The surface of phosphoenolpyruvate synthase that the binder covered was a mixed one: greasy patches on its helices, an exposed strand edge with free backbone groups, a prominent tryptophan, and several arginines around them. This enzyme makes phosphoenolpyruvate from pyruvate using ATP, and the chain used here may be only one domain of it. The binder was a minibinder of 63 residues. Every structure and every outcome described below was computed by a prediction model; none was measured in the laboratory.

Target sequence: MLGFRGASRYASPQFRDCFELECIAMRRVRDEIGLTNVEVMIPFVRTVAEAEAVIEVLAQNGLARGNNGLRLIMMCEIPSNALLADQFLQLFDGFSIGSNDLTQLTLGLDRDSALVAAAFDERNPAVKTLLSMAISACTRLGKYVGICGQGPSDHPDLAEWLMDQGIGSISLNPDTVVATWQRLGSARAK

Starting design: GSSYDGMMMVAPINEEQAEKLLDFFSDIDDDVSITFVYTDDDGNEIFVKISKNDDGELEVRVI

Backbone model:
Amino acid sequence: MLGFRGASRYASPQFRDCFELECIAMRRVRDEIGLTNVEVMIPFVRTVAEAEAVIEVLAQNGLARGNNGLRLIMMCEIPSNALLADQFLQLFDGFSIGSNDLTQLTLGLDRDSALVAAAFDERNPAVKTLLSMAISACTRLGKYVGICGQGPSDHPDLAEWLMDQGIGSISLNPDTVVATWQRLGSARAK
Amino acid sequence: GSSYDGMMMVAPINEEQAEKLLDFFSDIDDDVSITFVYTDDDGNEIFVKISKNDDGELEVRVI
Repeated sequence: MLGFRGASRYASPQFRDCFELECIAMRRVRDEIGLTNVEVMIPFVRTVAEAEAVIEVLAQNGLARGNNGLRLIMMCEIPSNALLADQFLQLFDGFSIGSNDLTQLTLGLDRDSALVAAAFDERNPAVKTLLSMAISACTRLGKYVGICGQGPSDHPDLAEWLMDQGIGSISLNPDTVVATWQRLGSARAK
Repeated sequence: GSSYDGMMMVAPINEEQAEKLLDFFSDIDDDVSITFVYTDDDGNEIFVKISKNDDGELEVRVI
């Protein structure tokens, strides 16, 4: 469901009540439990106008940038995010690059379709151009940039290239961390 | 799995902080589901969904 994902849902009246409950829980985690290092990340933001609308709804729910040190991170996963990176970064404190969605949308592919799966390549020069634009914008503005997705894990040359570009964080597949969270959750579930 | 449909918490949190978070969600009555990115001391990022089932029991899932 390409059209109704991420940020468009948060600005939508159909989902406003659910979003407001999530905002209340987030505020309590930060302000009552005191986990003020918790930041908010917003996925699949298509346009700068959509970003502005989501930020306004967040602010109306007590999650404005800077409140109790709150940072807002945007996922960079749509080509527009890289092309207009400076504008998006006026509204956000950094990017987390969603490499799978960025590749899919840049190359016009549905990675789950067997008909075109062989064309999916996160090392494609067009994808790397957008990655370079996003990373450069973040480093130039002194803002966080990380990347998640399977590409850097599958392709050590891509991971090395990203480090040379100045990426701040690469998401890996750490089996021990997964086991820890599953153990903690199982203990709570009894 | 990279299907991220909602607002996410991002934090480099340790095990003590994770326990406080899970206790909080165990205690609330609201049917709230939140996804957050857990970053360990080694810099590994894990997407974790915290929710309650129909019986009000806490569920923690890596996604």

In the starting model, the binder's first strand ran alongside the target's strand edge, with backbone hydrogen bonds from the binder's M8 to the target's M41 and from V10 to E39. Just before it, the binder's M7 reached a pocket lined by the target's Y10, F19, E22, C23 and M26. The binder's first helix placed L21 and F24 near the target's V29, while its E15 and D23 formed salt bridges with the target's R183 and R188. Its later strands lay near the target's W181 and V177. This was the first working design.

Trial 1 combined three substitutions: S2->Q, E45->Y and V48->Y. In the binder's N-terminal loop, S2 made only slight contact with the target's R5 and N100. On the third strand, the side chain of E45 hydrogen-bonded to the target's Y144 and S169 while its backbone bonded to S171, and V48 lay against W181. The result was a predicted loss, and the working design stayed as it was. The model gave no reliable placement for the variant, so its new contacts cannot be read. One possible reason is that tyrosine has no negative charge to replace that of E45, but the three changes were not separated.

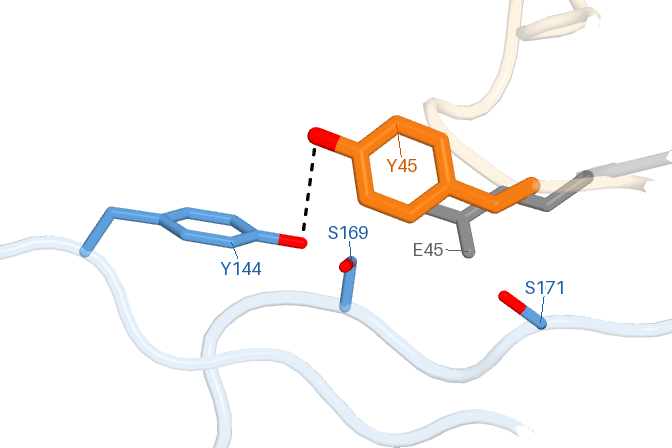
E45->Y on the binder, shown with the target's Y144, S169 and S171; the old side chain is gray, the new one orange and the target's residues blue. Here and below, any dashes link polar atoms that lie close in one sampled model; only those that persist from model to model count as bonds in the text.

Trial 2 made one substitution, Y4->S, in the same N-terminal loop. Y4 had touched the target's R5 and P43 only lightly. The change was predicted to be neutral, and the working design was kept. S4 made similarly light contact with the target's R5 and G6, while the neighboring M7 lost its side-chain contact with Y10. A small polar residue probably cost little here because the tyrosine had been doing little.

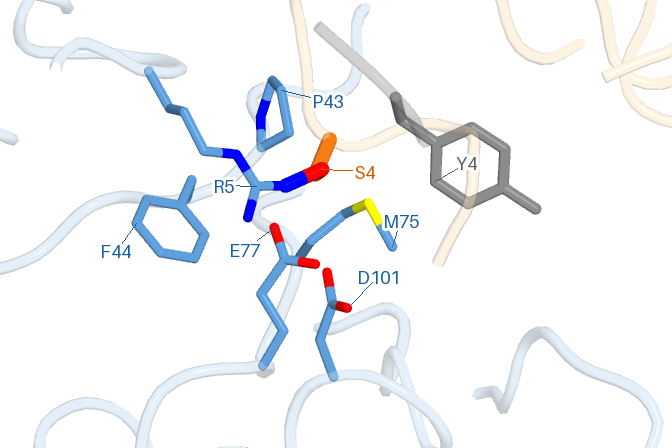
Y4->S on the binder, with the target's R5, P43, F44, M75, E77 and D101.

Trial 3 tested S2->P alone. The serine it replaced made only slight contact with the target's R5 and N100. This too was predicted to be neutral, so the working design did not change. P2 had no lasting contact with the target, which suggests that this end of the binder contributed little to the interface.

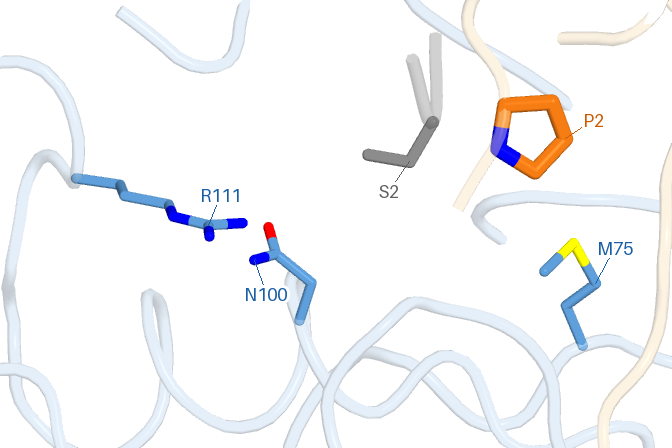
S2->P on the binder, with the target's M75, N100 and R111.

Trial 4 brought together V32->A, F36->H and E45->R. V32, in the loop after the helix, lay against the target's L21 and E22; F36, on the second strand, lay against W181; E45 held the hydrogen bonds to Y144, S169 and S171 already described. Together they gave a predicted loss, and the working design was retained. Again the variant had no dependable placement. Alanine is smaller than valine, histidine is more polar than phenylalanine, and arginine reverses the charge of glutamate; any of these could have contributed, and the trial cannot say which did.

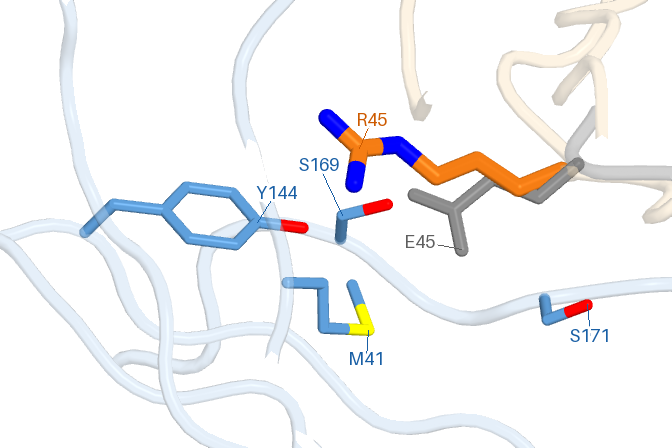
E45->R on the binder, with the variant laid onto the earlier design's pose, and the target's M41, Y144, S169 and S171.

Trial 5 substituted A18->Y on the first helix, where the small alanine sat against the target's W181. The prediction was neutral, and the working design remained in place. Y18 kept the contact with W181 and added a side-chain hydrogen bond to that residue's backbone. The contacts alone do not explain why this extra bond brought no predicted benefit.

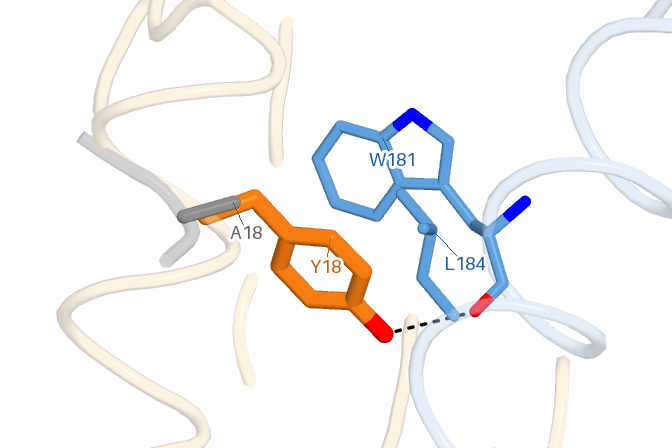
A18->Y on the binder, with the target's W181 and L184.

Trial 6 carried V10->F, I13->L and S26->A. V10 paired through its backbone with the target's E39, and its side chain lay against E39 and M41. I13, in the loop before the helix, touched W181, and S26, near the helix's end, had no lasting contact. The outcome was a predicted gain, so all three substitutions entered the working design. F10 kept the backbone pairing and extended its contacts to the target's I73 and Y144; L13 made only light contact with N37, V38 and W181, and A26 still touched nothing. The larger aromatic surface at position 10 is a plausible reason, though the trial did not isolate it.

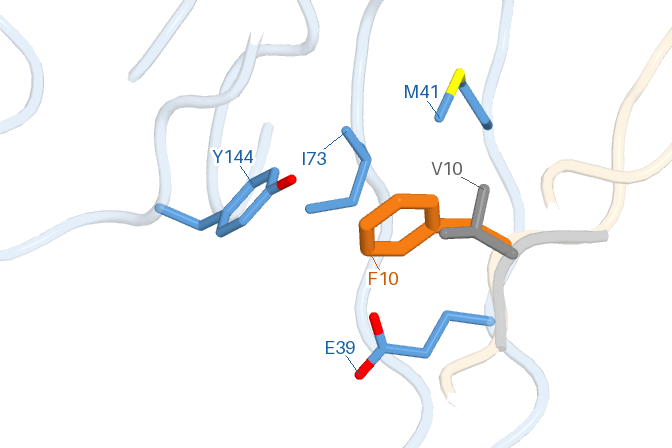
V10->F on the binder, with the target's E39, M41, I73 and Y144.

Trial 7 made the single substitution M7->L. In the working design, M7 formed a backbone hydrogen bond to the target's Y10, and its side chain touched F19, E22, C23, M26 and V40. Here the model gave a predicted gain, and L7 was carried forward. Its backbone now bonded to both Y10 and E22, and its side chain lay against Y10, F19, E22 and L58. Leucine is nonpolar, as methionine is, but shorter and branched, and that shape may have suited this pocket better.

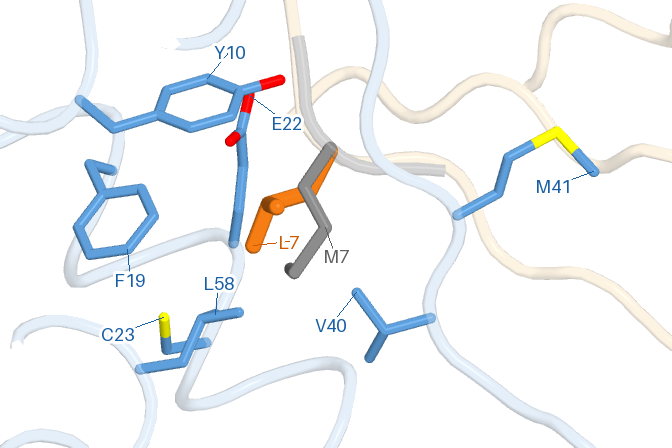
M7->L on the binder, with the target's Y10, F19, E22, C23, V40, M41 and L58.

Trial 8 joined M8->L, F25->Y and E57->G. M8 paired with the target's M41 through its backbone and extended its side chain over M41, P43 and M75. F25, on the helix, touched A25, and E57, on the fourth strand, touched A189. This combination gave a large predicted loss, leaving the working design unchanged. L8 kept the backbone pairing but lost P43 and M75, Y25 had no lasting contact, and G57 only brushed A189. Less side-chain surface at positions 8 and 57 may be part of the reason, but the shares cannot be divided.

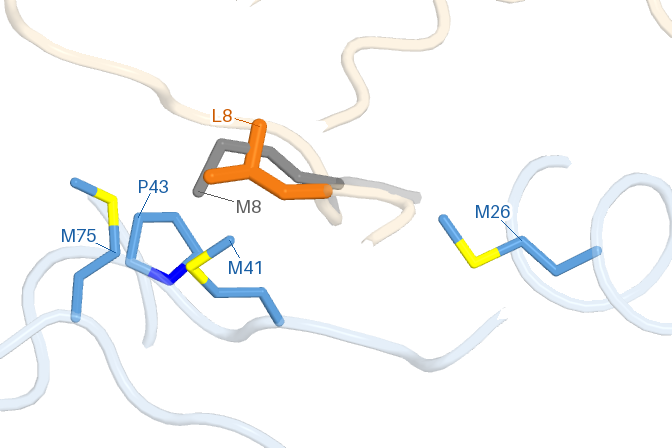
M8->L on the binder, with the target's M26, M41, P43 and M75.

Trial 9 paired Q17->E with A18->Y on the first helix. Q17 lay against the target's L35, and A18 against W181. The pair was predicted to be deleterious, and the working design was not replaced. E17 still touched L35, but Y18 held no steady contact. Elsewhere the binder's P12 lost its backbone bond to N37, and E15 lost its salt bridge with R183. The larger tyrosine may have disturbed the fit of the helix, although A18->Y alone had been neutral in the starting design.

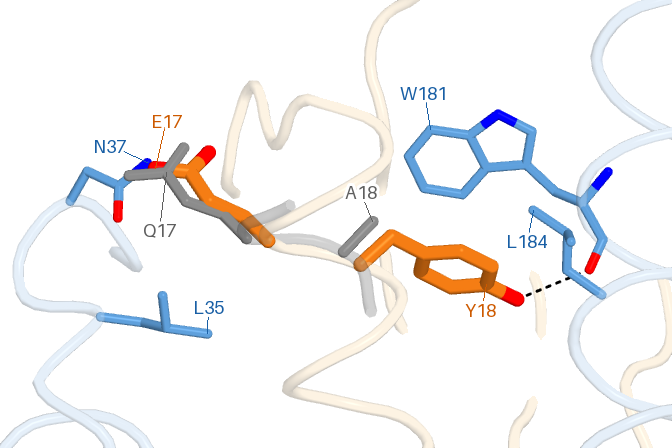
Q17->E and A18->Y on the binder, with the target's L35, N37, W181 and L184.

Trial 10 set Q17->E beside R61->E. Q17 again lay against the target's L35, while R61, on the fourth strand, touched nothing steadily. The two together produced a predicted loss, and the working design stood. E17 kept its contact with L35 and E61 gained none, while the binder's L13 and L21 moved away from W181. Both substitutions made the binder more negative, but the contacts do not show why that should have mattered.

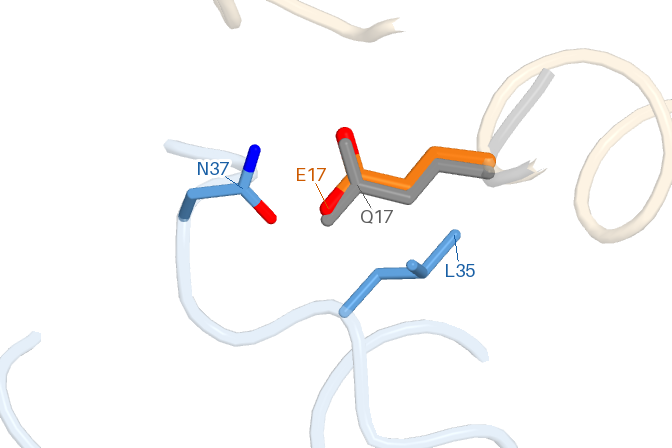
Q17->E on the binder, with the target's L35 and N37.

Trial 11 combined S2->P and A18->Y, each tested alone earlier in the starting design. S2 now made slight contact with the target's R111, and A18 lay against W181. In this later background the pair gave a predicted loss, and the working design was kept. P2 had no lasting contact. Y18 hydrogen-bonded to the backbone of W181 and lay against W181 and L184, but the binder's L13, L21 and L22 all lost contact with W181. The bulky ring may have taken space those leucines had used.

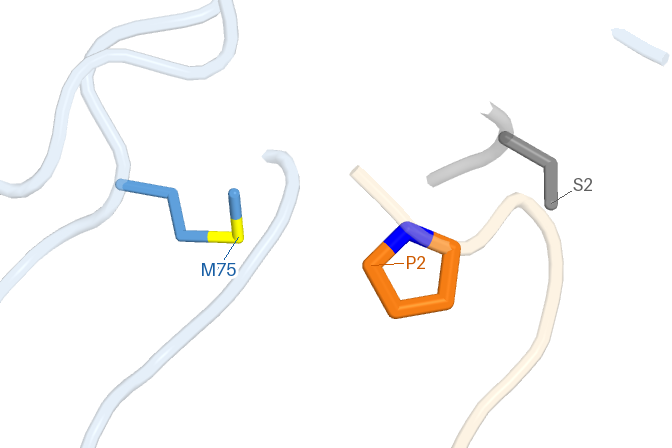
S2->P on the binder, with the old binder laid onto the new pose, and the target's M75.

Trial 12 placed L21->W and L22->M side by side on the helix. L21 touched the target's V29 and W181; L22 touched W181 and L184. The outcome was a large predicted loss, so both leucines remained in the working design. No trustworthy placement emerged for the variant. Tryptophan is much larger than leucine and may not have fitted, but the trial does not separate it from the methionine.

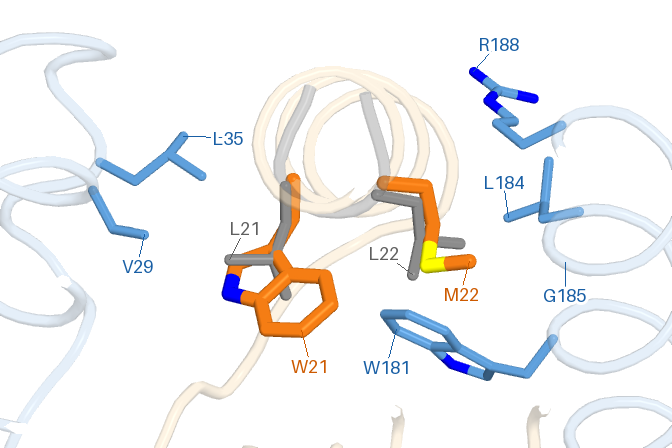
L21->W and L22->M on the binder, with the target's V29, L35, W181, L184, G185 and R188.

Trial 13 changed I34->Y on the second strand, where isoleucine lay against the target's E22. The substitution was predicted to be neutral, and the working design kept its isoleucine. Y34 touched both E22 and A25. Other contacts shifted in both directions: the binder's G43 gained a backbone bond with I170, while M9 lost V29. This spot apparently accepted either a greasy or an aromatic side chain.

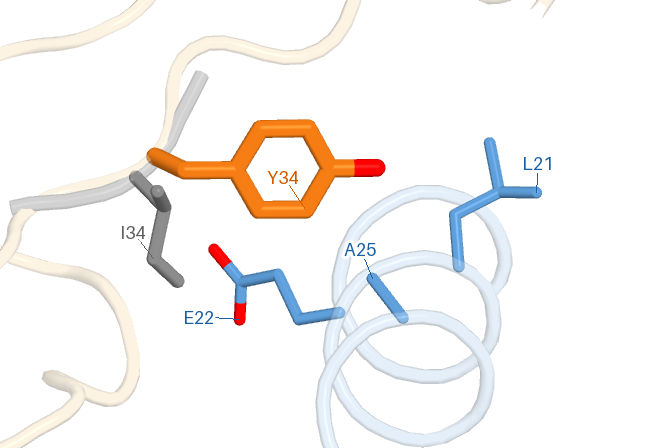
I34->Y on the binder, with the target's L21, E22 and A25.

Trial 14 replaced P12->K in the loop between the first strand and the helix. P12 formed a backbone hydrogen bond to the target's N37. This single change brought a large predicted loss, and the working design retained its proline. The variant could not be placed reliably. Lysine is longer, charged and more flexible than proline, which may have unsettled this turn.

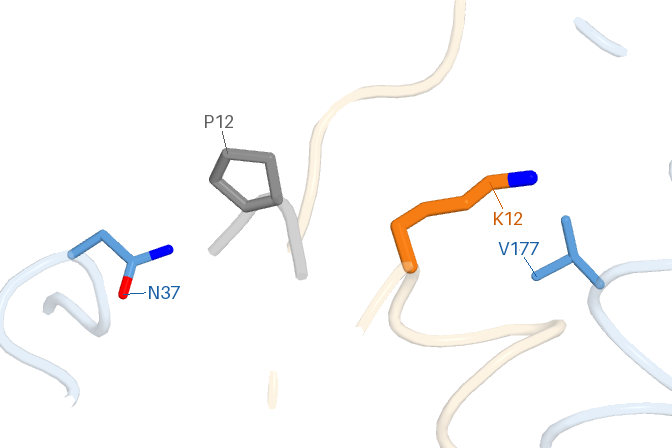
P12->K on the binder, with the variant laid onto the earlier design's pose, and the target's N37 and V177.

Trial 15 coupled F10->K with F47->M. F10 paired with the backbone of the target's E39 and lay against E39, M41, I73 and Y144; F47, on the third strand, touched M75 and C148. The pair was predicted to be beneficial, and both substitutions joined the working design. K10 kept the backbone pairing, gave up much of the greasy contact and formed a side-chain hydrogen bond to Y144. M47 touched only C148. The new polar contact is a plausible reason, but the effect of M47 was not isolated.

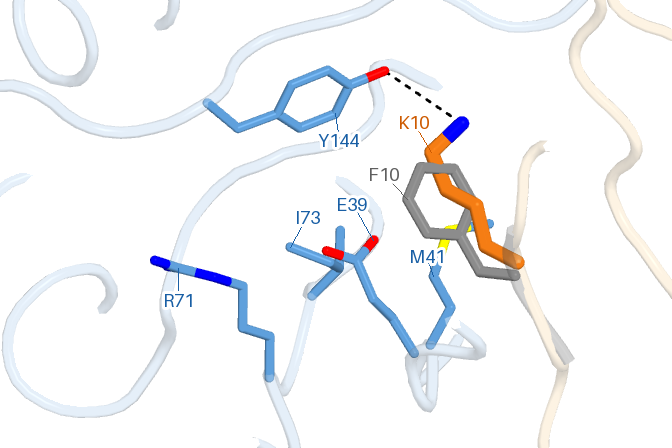
F10->K on the binder, with the target's E39, M41, R71, I73 and Y144.

Trial 16 united V32->K with M47->F. V32 lay against the target's L21 and E22, and M47 against C148. The result was a predicted loss, and the working design was left alone. K32 made only light contact with L21 and A25, with no salt bridge to E22, whereas F47 regained M41 and M75 beside C148. Replacing a greasy side chain with a charged one near L21 may have been the cost, though the two changes came together.

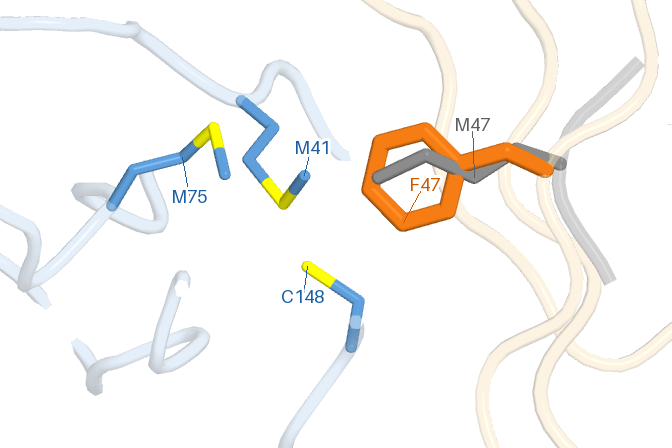
M47->F on the binder, with the target's M41, M75 and C148.

The overall best was therefore the design from trial 15, with a large predicted gain over the start. It differed from the starting design by M7->L, V10->K, I13->L, S26->A and F47->M.

Final design: GSSYDGLMMKAPLNEEQAEKLLDFFADIDDDVSITFVYTDDDGNEIMVKISKNDDGELEVRVI

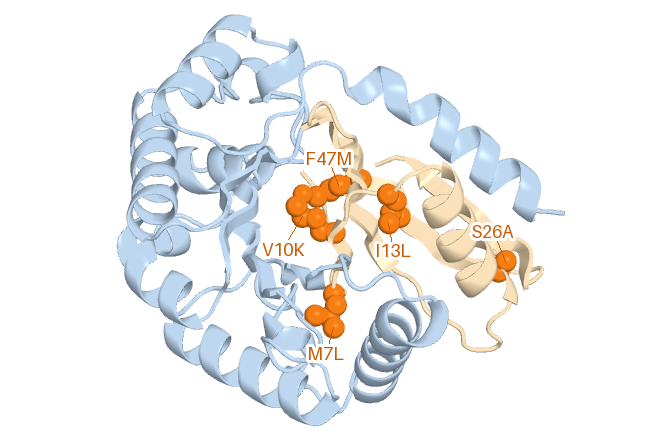
The whole final complex, with the target pale blue, the binder pale orange, and the side chains that differ from the start as orange spheres.

What did this target want from a binder? The predictions favored a first strand paired with the target's E39 and M41. Just before it, position 7 favored leucine over methionine in a clean single test. At position 10, valine, phenylalanine and lysine all kept the pairing, and the best design used lysine, which also reached Y144. Position 12 favored proline, and lysine there was strongly disfavored.

On the helix, the predictions favored keeping leucines at 21 and 22, near V29, W181 and L184, although their replacements were only tested together. Alanine at 18 was the safer choice: tyrosine was neutral alone but appeared in two losing pairs. E15 and D23 offered acidic partners for R183 and R188, though neither was itself substituted.

Elsewhere, greasy residues at 32, 36 and 48 and glutamate at 45 were retained, since every replacement tried came within a losing combination; that is a reason for caution, not proof for each position. Position 47 remained unsettled between methionine and phenylalanine. Positions 2 and 4 tolerated change, and 34 accepted tyrosine. On these predictions, the things to avoid were a disrupted turn at 12, crowding near W181, and the loss of greasy contact around L21.